Client: The target is a bacterial HTH gntR-type domain-containing protein: MQWTNDQPIYQQVRDHVVSLIIDGVLDAGEPIPSVRQMAVEGGVNPLTVSKAYQELVDLKIVENRRGLECL

The starting nanobody, numbered sequentially along its chain, is: QVQLVESGGGLVQAGGSLRLSCAASGSTSSIDVEGWYRQAPGKERELVAAIFIGRGTTYYADSVKGRFTISRDNAKNTVYLQMNSLKPEDTAVYYCAAYDELRRRSYWGQGTQVTVSS

Backbone model:
Amino acid sequence: MQWTNDQPIYQQVRDHVVSLIIDGVLDAGEPIPSVRQMAVEGGVNPLTVSKAYQELVDLKIVENRRGLECL
Amino acid sequence: QVQLVESGGGLVQAGGSLRLSCAASGSTSSIDVEGWYRQAPGKERELVAAIFIGRGTTYYADSVKGRFTISRDNAKNTVYLQMNSLKPEDTAVYYCAAYDELRRRSYWGQGTQVTVSS
Repeated sequence: MQWTNDQPIYQQVRDHVVSLIIDGVLDAGEPIPSVRQMAVEGGVNPLTVSKAYQELVDLKIVENRRGLECL
Repeated sequence: QVQLVESGGGLVQAGGSLRLSCAASGSTSSIDVEGWYRQAPGKERELVAAIFIGRGTTYYADSVKGRFTISRDNAKNTVYLQMNSLKPEDTAVYYCAAYDELRRRSYWGQGTQVTVSS
């Protein structure tokens, strides 16, 4: 876990997902990594990941169909 | 092929404003998201803002919310970043990026320098 500029970690996770979309790692209609997968790979609390993912859903950047998918 | 050309960078005093442009040319009809990144010397590149073209949804890093505005002129295939209330911490090379959904490819501009003096 590493923080710079005292930003909450959930904001950094949220920004990271948007960057993955722009970088072409995640295409429209593809599932984003699960909460558990992101938490393990990023060394981040699953509740923190869930908060970030919920914000992405609220912004309509991803949608919930059977798991989270980028729009 | 898509080409992205940034413009509008420069030197500005703290508190000032700049407007960056990213003109896209070529086969742009399947670009579905465009964004701005910035990279300061010795730091990792970071996402600044994005616009999702179909719905017009915008996204901002928390460090720029309320100060920066991303917008798009669809007729010109150009994305703008209006940067207000600039701080020395905003000094960086700013890059435009776009994702082509059909081709599954990202494109990047060459970058434009923004320098904010205190």

Consultant: Every structure and change in binding here is computed rather than measured.

Client: How does R55I+Y59M, in the binder's CDR2, fare?

Consultant: It scores below the starting design, which remains the parent. Neither molecule can be placed reliably on the target, so contacts cannot explain the difference.

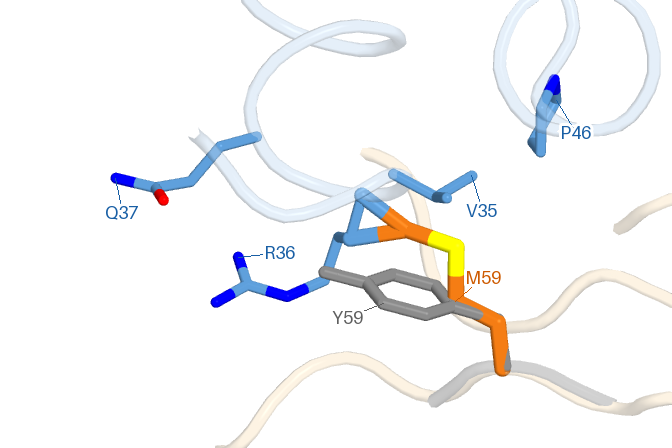
Y59M near target V35, R36, Q37 and P46, with the old binder laid onto the new pose (old side chain gray, new orange, target residues blue). Throughout, dashed lines are the polar contacts of just the one model drawn; some don't hold up in repeat predictions, and the text doesn't count them.

Client: What about F52W+E101A, in CDR2 and CDR3?

Consultant: The modelled interface improves greatly, and this candidate becomes the parent. A credible pose emerges, with W52 against target I21 and I61, while A101 has no lasting contact. The larger ring plausibly covers that hydrophobic patch well, but the mutations come together, so neither earns sole credit.

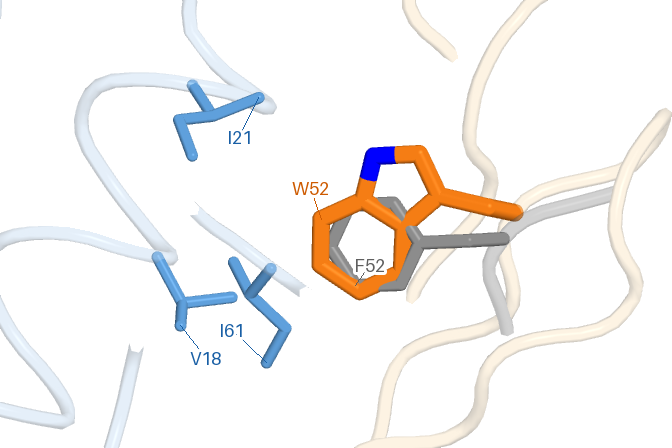
F52W beside target V18, I21 and I61.

Client: And changing position 101 again, with A101K?

Consultant: Predicted affinity is higher, so K101 is carried forward with W52. Neither alanine nor lysine touches the target consistently here, which leaves the gain unexplained.

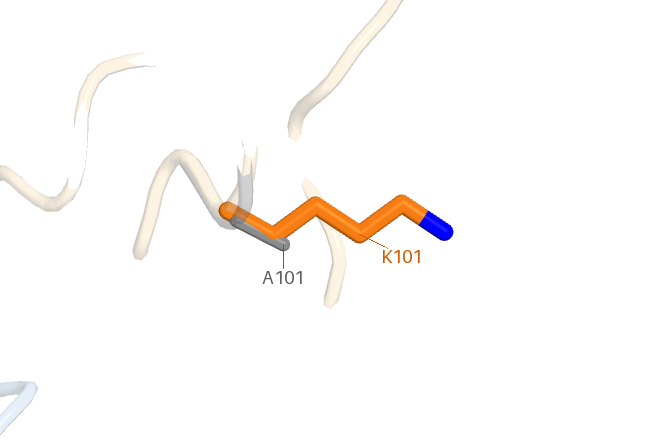
A101K, with no target residue near enough to draw.

Client: What does Y99F+R104E do in CDR3?

Consultant: It is expected to hurt badly. In the parent, Y99 rests against target I22, G24 and D27 and hydrogen-bonds to D27, with which binder R104 forms a salt bridge. The candidate has no dependable pose. Removing the hydroxyl and reversing the charge may both work against that aspartate.

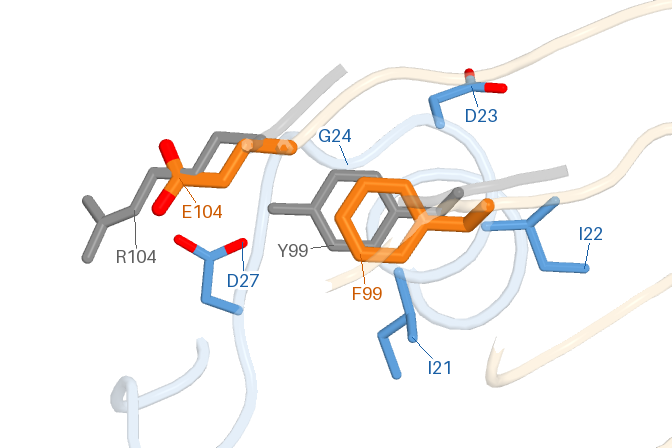
Y99F+R104E alongside target I22, G24 and D27.

Client: How about G35L+R104P, in CDR1 and CDR3?

Consultant: This candidate is far inferior by the score, and its placement is uncertain. G35 only grazes target I22, so leucine may lack room there. Proline cannot keep R104's salt bridge to target D27 and could also distort the loop. Either mutation might be responsible.

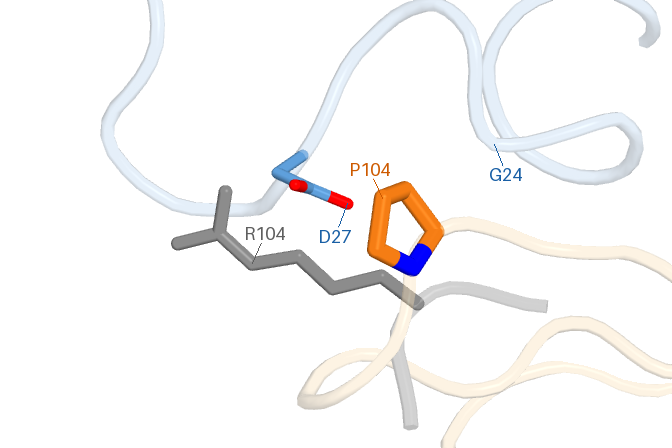
R104P laid onto the parent's pose, near target G24 and D27.

Client: And R55N+S106M?

Consultant: Predicted affinity is much lower, with no trustworthy pose. The parent's R55 hydrogen-bonds to the backbone of target K60 and leans on L71. Its S106, in CDR3, bonds to the backbone of target I22 and D23 and nestles against D23. Asparagine may be too short for the first role, and methionine lacks the hydroxyl for the second.

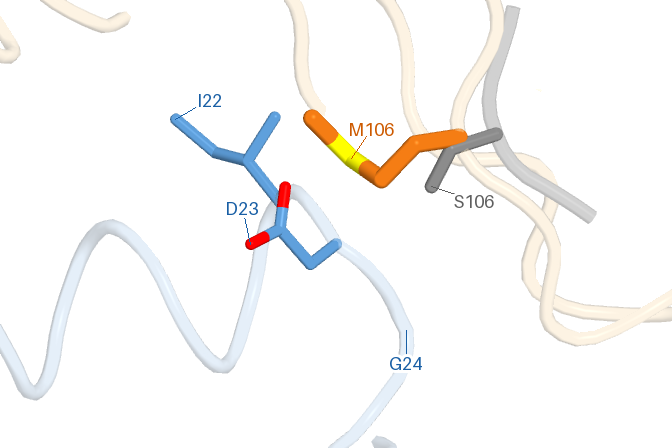
S106M overlaid on the parent's pose, beside target I22, D23 and G24.

Client: What comes of D32V+Y99R, in CDR1 and CDR3?

Consultant: It is superior by the score, and both mutations join the parent. R99 keeps tyrosine's contact with target I22 and G24 but replaces the hydrogen bond to D27 with a salt bridge. Binder K101 also gains contact with target A28. Position 32 has no stable partner before or after. The charge pair is a likely explanation, though a contribution from V32 cannot be excluded.

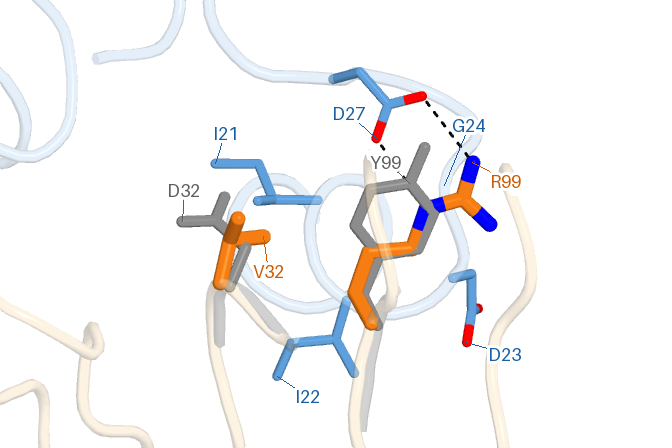
Y99R+D32V, with target I22, G24 and D27.

Client: What does an arginine do in CDR2, with Y59R?

Consultant: It scores far below the parent, and the pose becomes unreliable. Y59 hydrogen-bonds to target R14 and D15, including the D15 backbone, while lying against both and against hydrophobic V18, L59 and I61. Arginine probably fits this mixed site poorly, removing the ring and bringing positive charge near target R14.

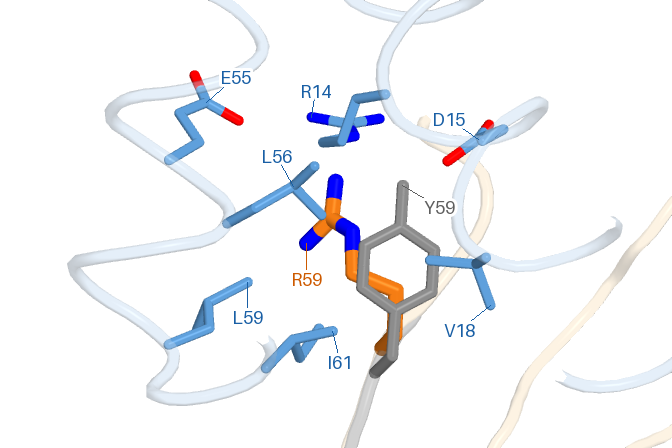
Y59R among target R14, D15, V18, L59 and I61.

Client: And Y59K+S106L?

Consultant: That pair is expected to hurt severely, and no convincing placement emerges. Lysine is presumably a poor substitute for the ring over target V18, L59 and I61, while leucine's side chain cannot make serine's bonds to the target backbone. Their shares of the loss are unclear.

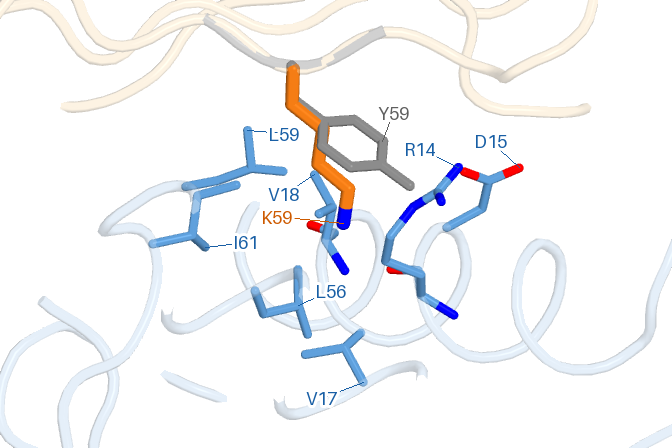
Y59K laid onto the parent's pose, near target R14, D15, V18 and I61.

Client: How does Y59Q+R99I compare?

Consultant: It is much inferior by the score, again without a settled pose. Glutamine can hydrogen-bond but lacks Y59's broad aromatic face, and isoleucine cannot retain R99's salt bridge to target D27. Both sites probably suffer.

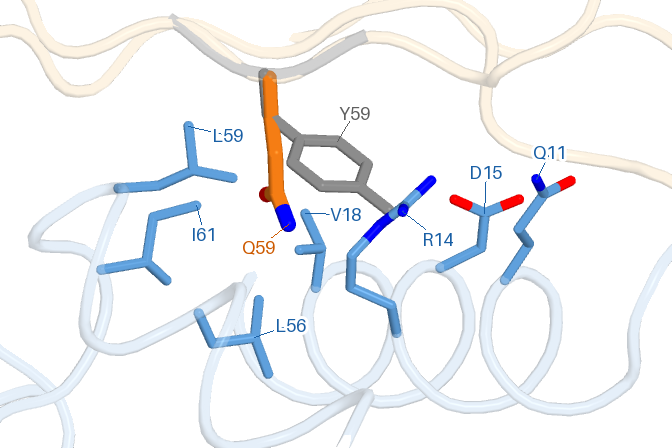
Y59Q overlaid on the parent's pose, with target R14, D15, V18 and L59.

Client: What about S106Q alone?

Consultant: The modelled interface deteriorates sharply. Serine's hydrogen bonds to the backbone of target I22 and D23 disappear, and glutamine merely brushes those residues. A new bond from binder D62 to target Q11 does not compensate. Polarity alone seems insufficient: serine's short reach probably puts its hydroxyl just where the backbone can meet it.

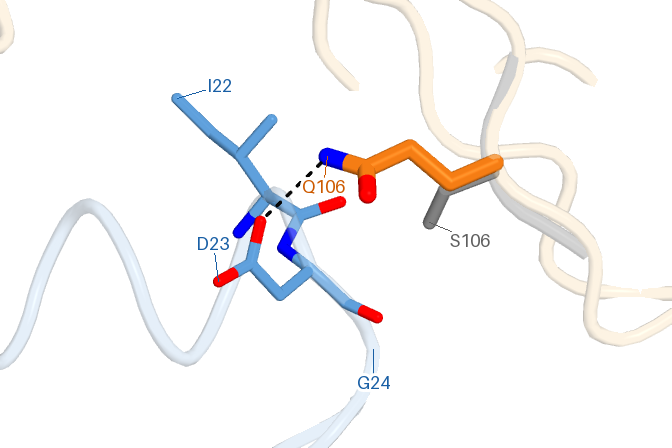
S106Q next to target I22, D23 and G24.

Client: And R55A+R104Y?

Consultant: Predicted affinity is lower. In this parent, R55 hydrogen-bonds to the backbone of target K60 and L71, whereas alanine makes no persistent contact. Position 104 only skims target D27, as either arginine or tyrosine. That points toward the lost R55 bonds, although the pair does not isolate them.

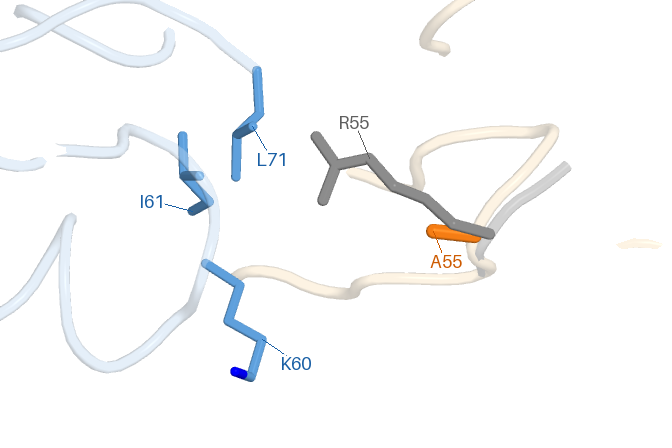
R55A near target K60, I61 and L71.

Client: What happens with R55G+R99L?

Consultant: The candidate scores far below the parent and cannot be positioned with confidence. Glycine has no side chain to reach the backbone of target K60 and L71, and leucine has no charge to pair with target D27. The binder plausibly loses an anchor in both CDR2 and CDR3.

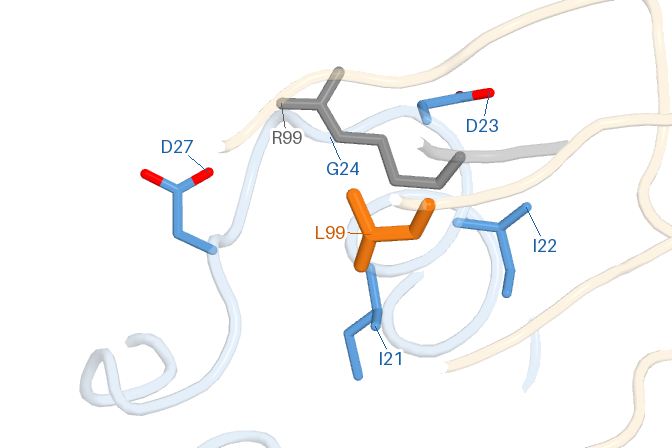
R99L with target I21, I22, D23, G24 and D27.

Client: How does R99T do by itself?

Consultant: It is expected to hurt a great deal. Threonine touches target I22 and bonds to its backbone, but gives up arginine's contacts with G24 and D27. Binder S106 also loses its bonds to the target backbone, and binder K101 leaves target A28. Binder R104 gains salt bridges to target D27 and E30 without repairing the loss, suggesting that R99 helps position the loop as well as supplying charge.

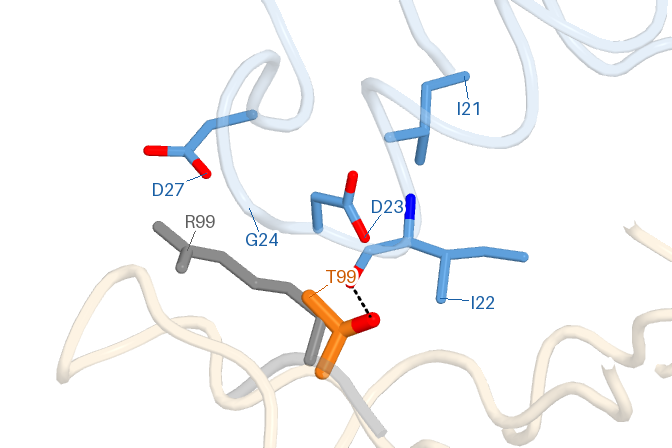
R99T beside target I22, G24 and D27.

Client: What about T57E+Y59F, both in CDR2?

Consultant: Predicted affinity is far lower. F59 still lies against target R14, D15, V18, L59 and I61, but the hydrogen bonds to R14 and D15 are gone. E57 meets target K60, where threonine only grazes L59, K60 and I61. New bonds from binder D62 to target Q11 and binder R99 to the target D23 backbone do not offset the drop. The tyrosine hydroxyl looks important, though T57E may share the blame.

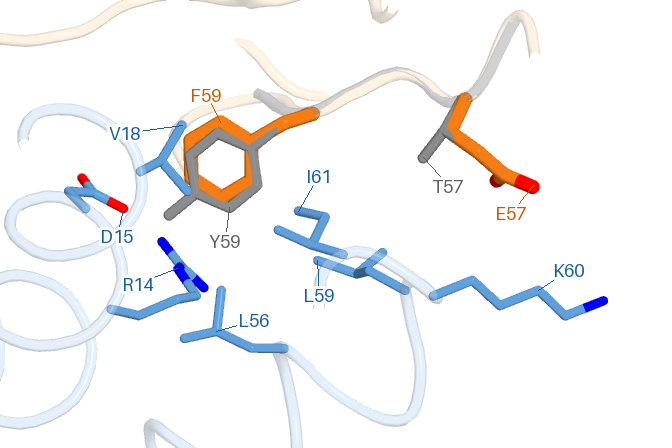
Y59F+T57E among target R14, D15, V18, L59, K60 and I61.

Client: And Y59E+S106I?

Consultant: By the score it is greatly inferior, and its pose is unresolved. Glutamate would trade Y59's ring for a negative charge near target D15. Isoleucine would put a branched hydrocarbon where S106 bonds to the target backbone. Both are plausible causes.

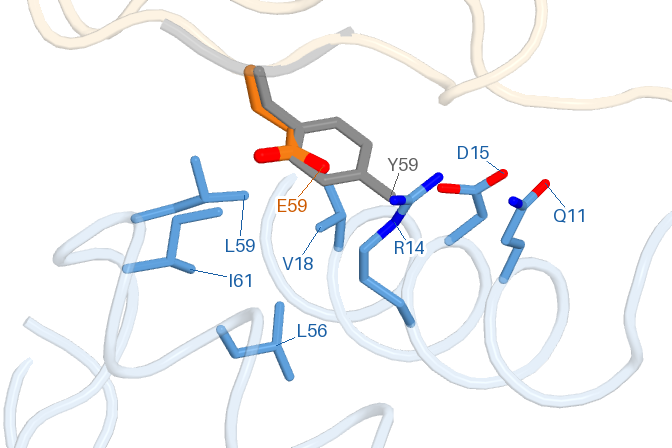
Y59E near target Q11, R14, D15 and V18.

Client: What does R99L do on its own?

Consultant: The modelled interface deteriorates markedly, even with binder R55 intact. Leucine keeps contact with target G24 but loses I22 and the D27 salt bridge. Binder L47 also parts from target D15, while binder D62 gains a bond to target Q11. A purely nonpolar side chain appears inadequate at position 99.

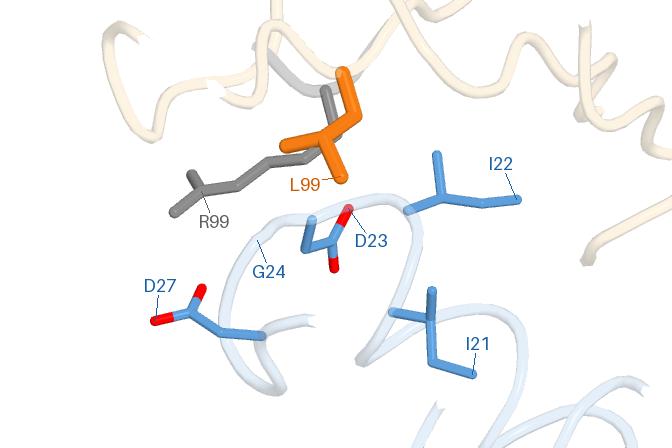
R99L alongside target I22, G24 and D27.

Client: How does T57G+Y59D fare?

Consultant: It scores far below the parent. D59 forms a salt bridge with target R14 and touches V18 and I61, but sits near the like-charged D15 and loses target L59, which binder G57 only brushes. Binder R55 loses its bond to target K60, and binder S106 its snug fit against target D23. Binder W52, Y60 and D62 gain contacts with target V18, R14 and Q11, respectively. Repulsion and the missing ring may outweigh these gains, though glycine's effect is not separated.

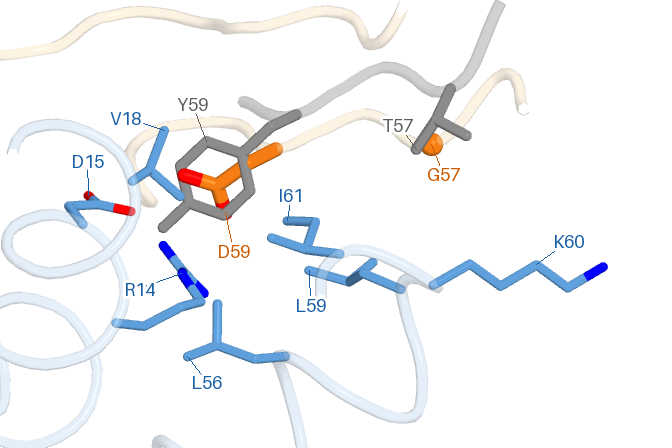
Y59D+T57G with target R14, D15, V18, L59 and I61.

Client: Which design comes out best overall?

Consultant: The one carrying D32V+F52W+Y99R+E101K, which scores far above the start and has a confidently predicted interface: QVQLVESGGGLVQAGGSLRLSCAASGSTSSIVVEGWYRQAPGKERELVAAIWIGRGTTYYADSVKGRFTISRDNAKNTVYLQMNSLKPEDTAVYYCAARDKLRRRSYWGQGTQVTVSS

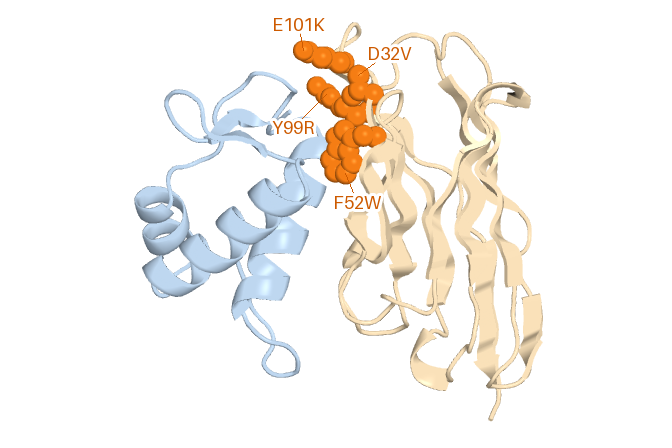
The whole final complex, with the target pale blue, the binder pale orange and side chains that differ from the start as orange spheres.

Client: So what does this target want from a binder?

Consultant: The predictions favor aromatic cover for its hydrophobic surface, with well-placed polar groups alongside. In CDR2, that means tyrosine at 59, with its ring over target V18, L59 and I61 and hydrogen bonds to R14 and D15. Tryptophan at 52 appears to suit target I21 and I61, and arginine at 55 reaches the target backbone at K60 and L71.

In CDR3, they favor arginine at 99, lying along target I22 and G24 and pairing with D27, and a small serine at 106 for the backbone of target I22 and D23. Lysine scores above alanine at 101 and, in the final model, touches target A28 and bonds to its backbone.

Unmutated binder residues complete the modelled interface, though their importance is untested: V33 meets target I22, Y37 meets target S19 and I22, L47 meets target D15 and V18, and D62 pairs with target R14.

The predictions argue against charged or non-aromatic replacements at binder position 59, leucine or threonine at 99, and bulkier side chains at 106. Shortening R55 or removing the Y59 hydroxyl also looks unfavorable, although that evidence comes only from paired mutations.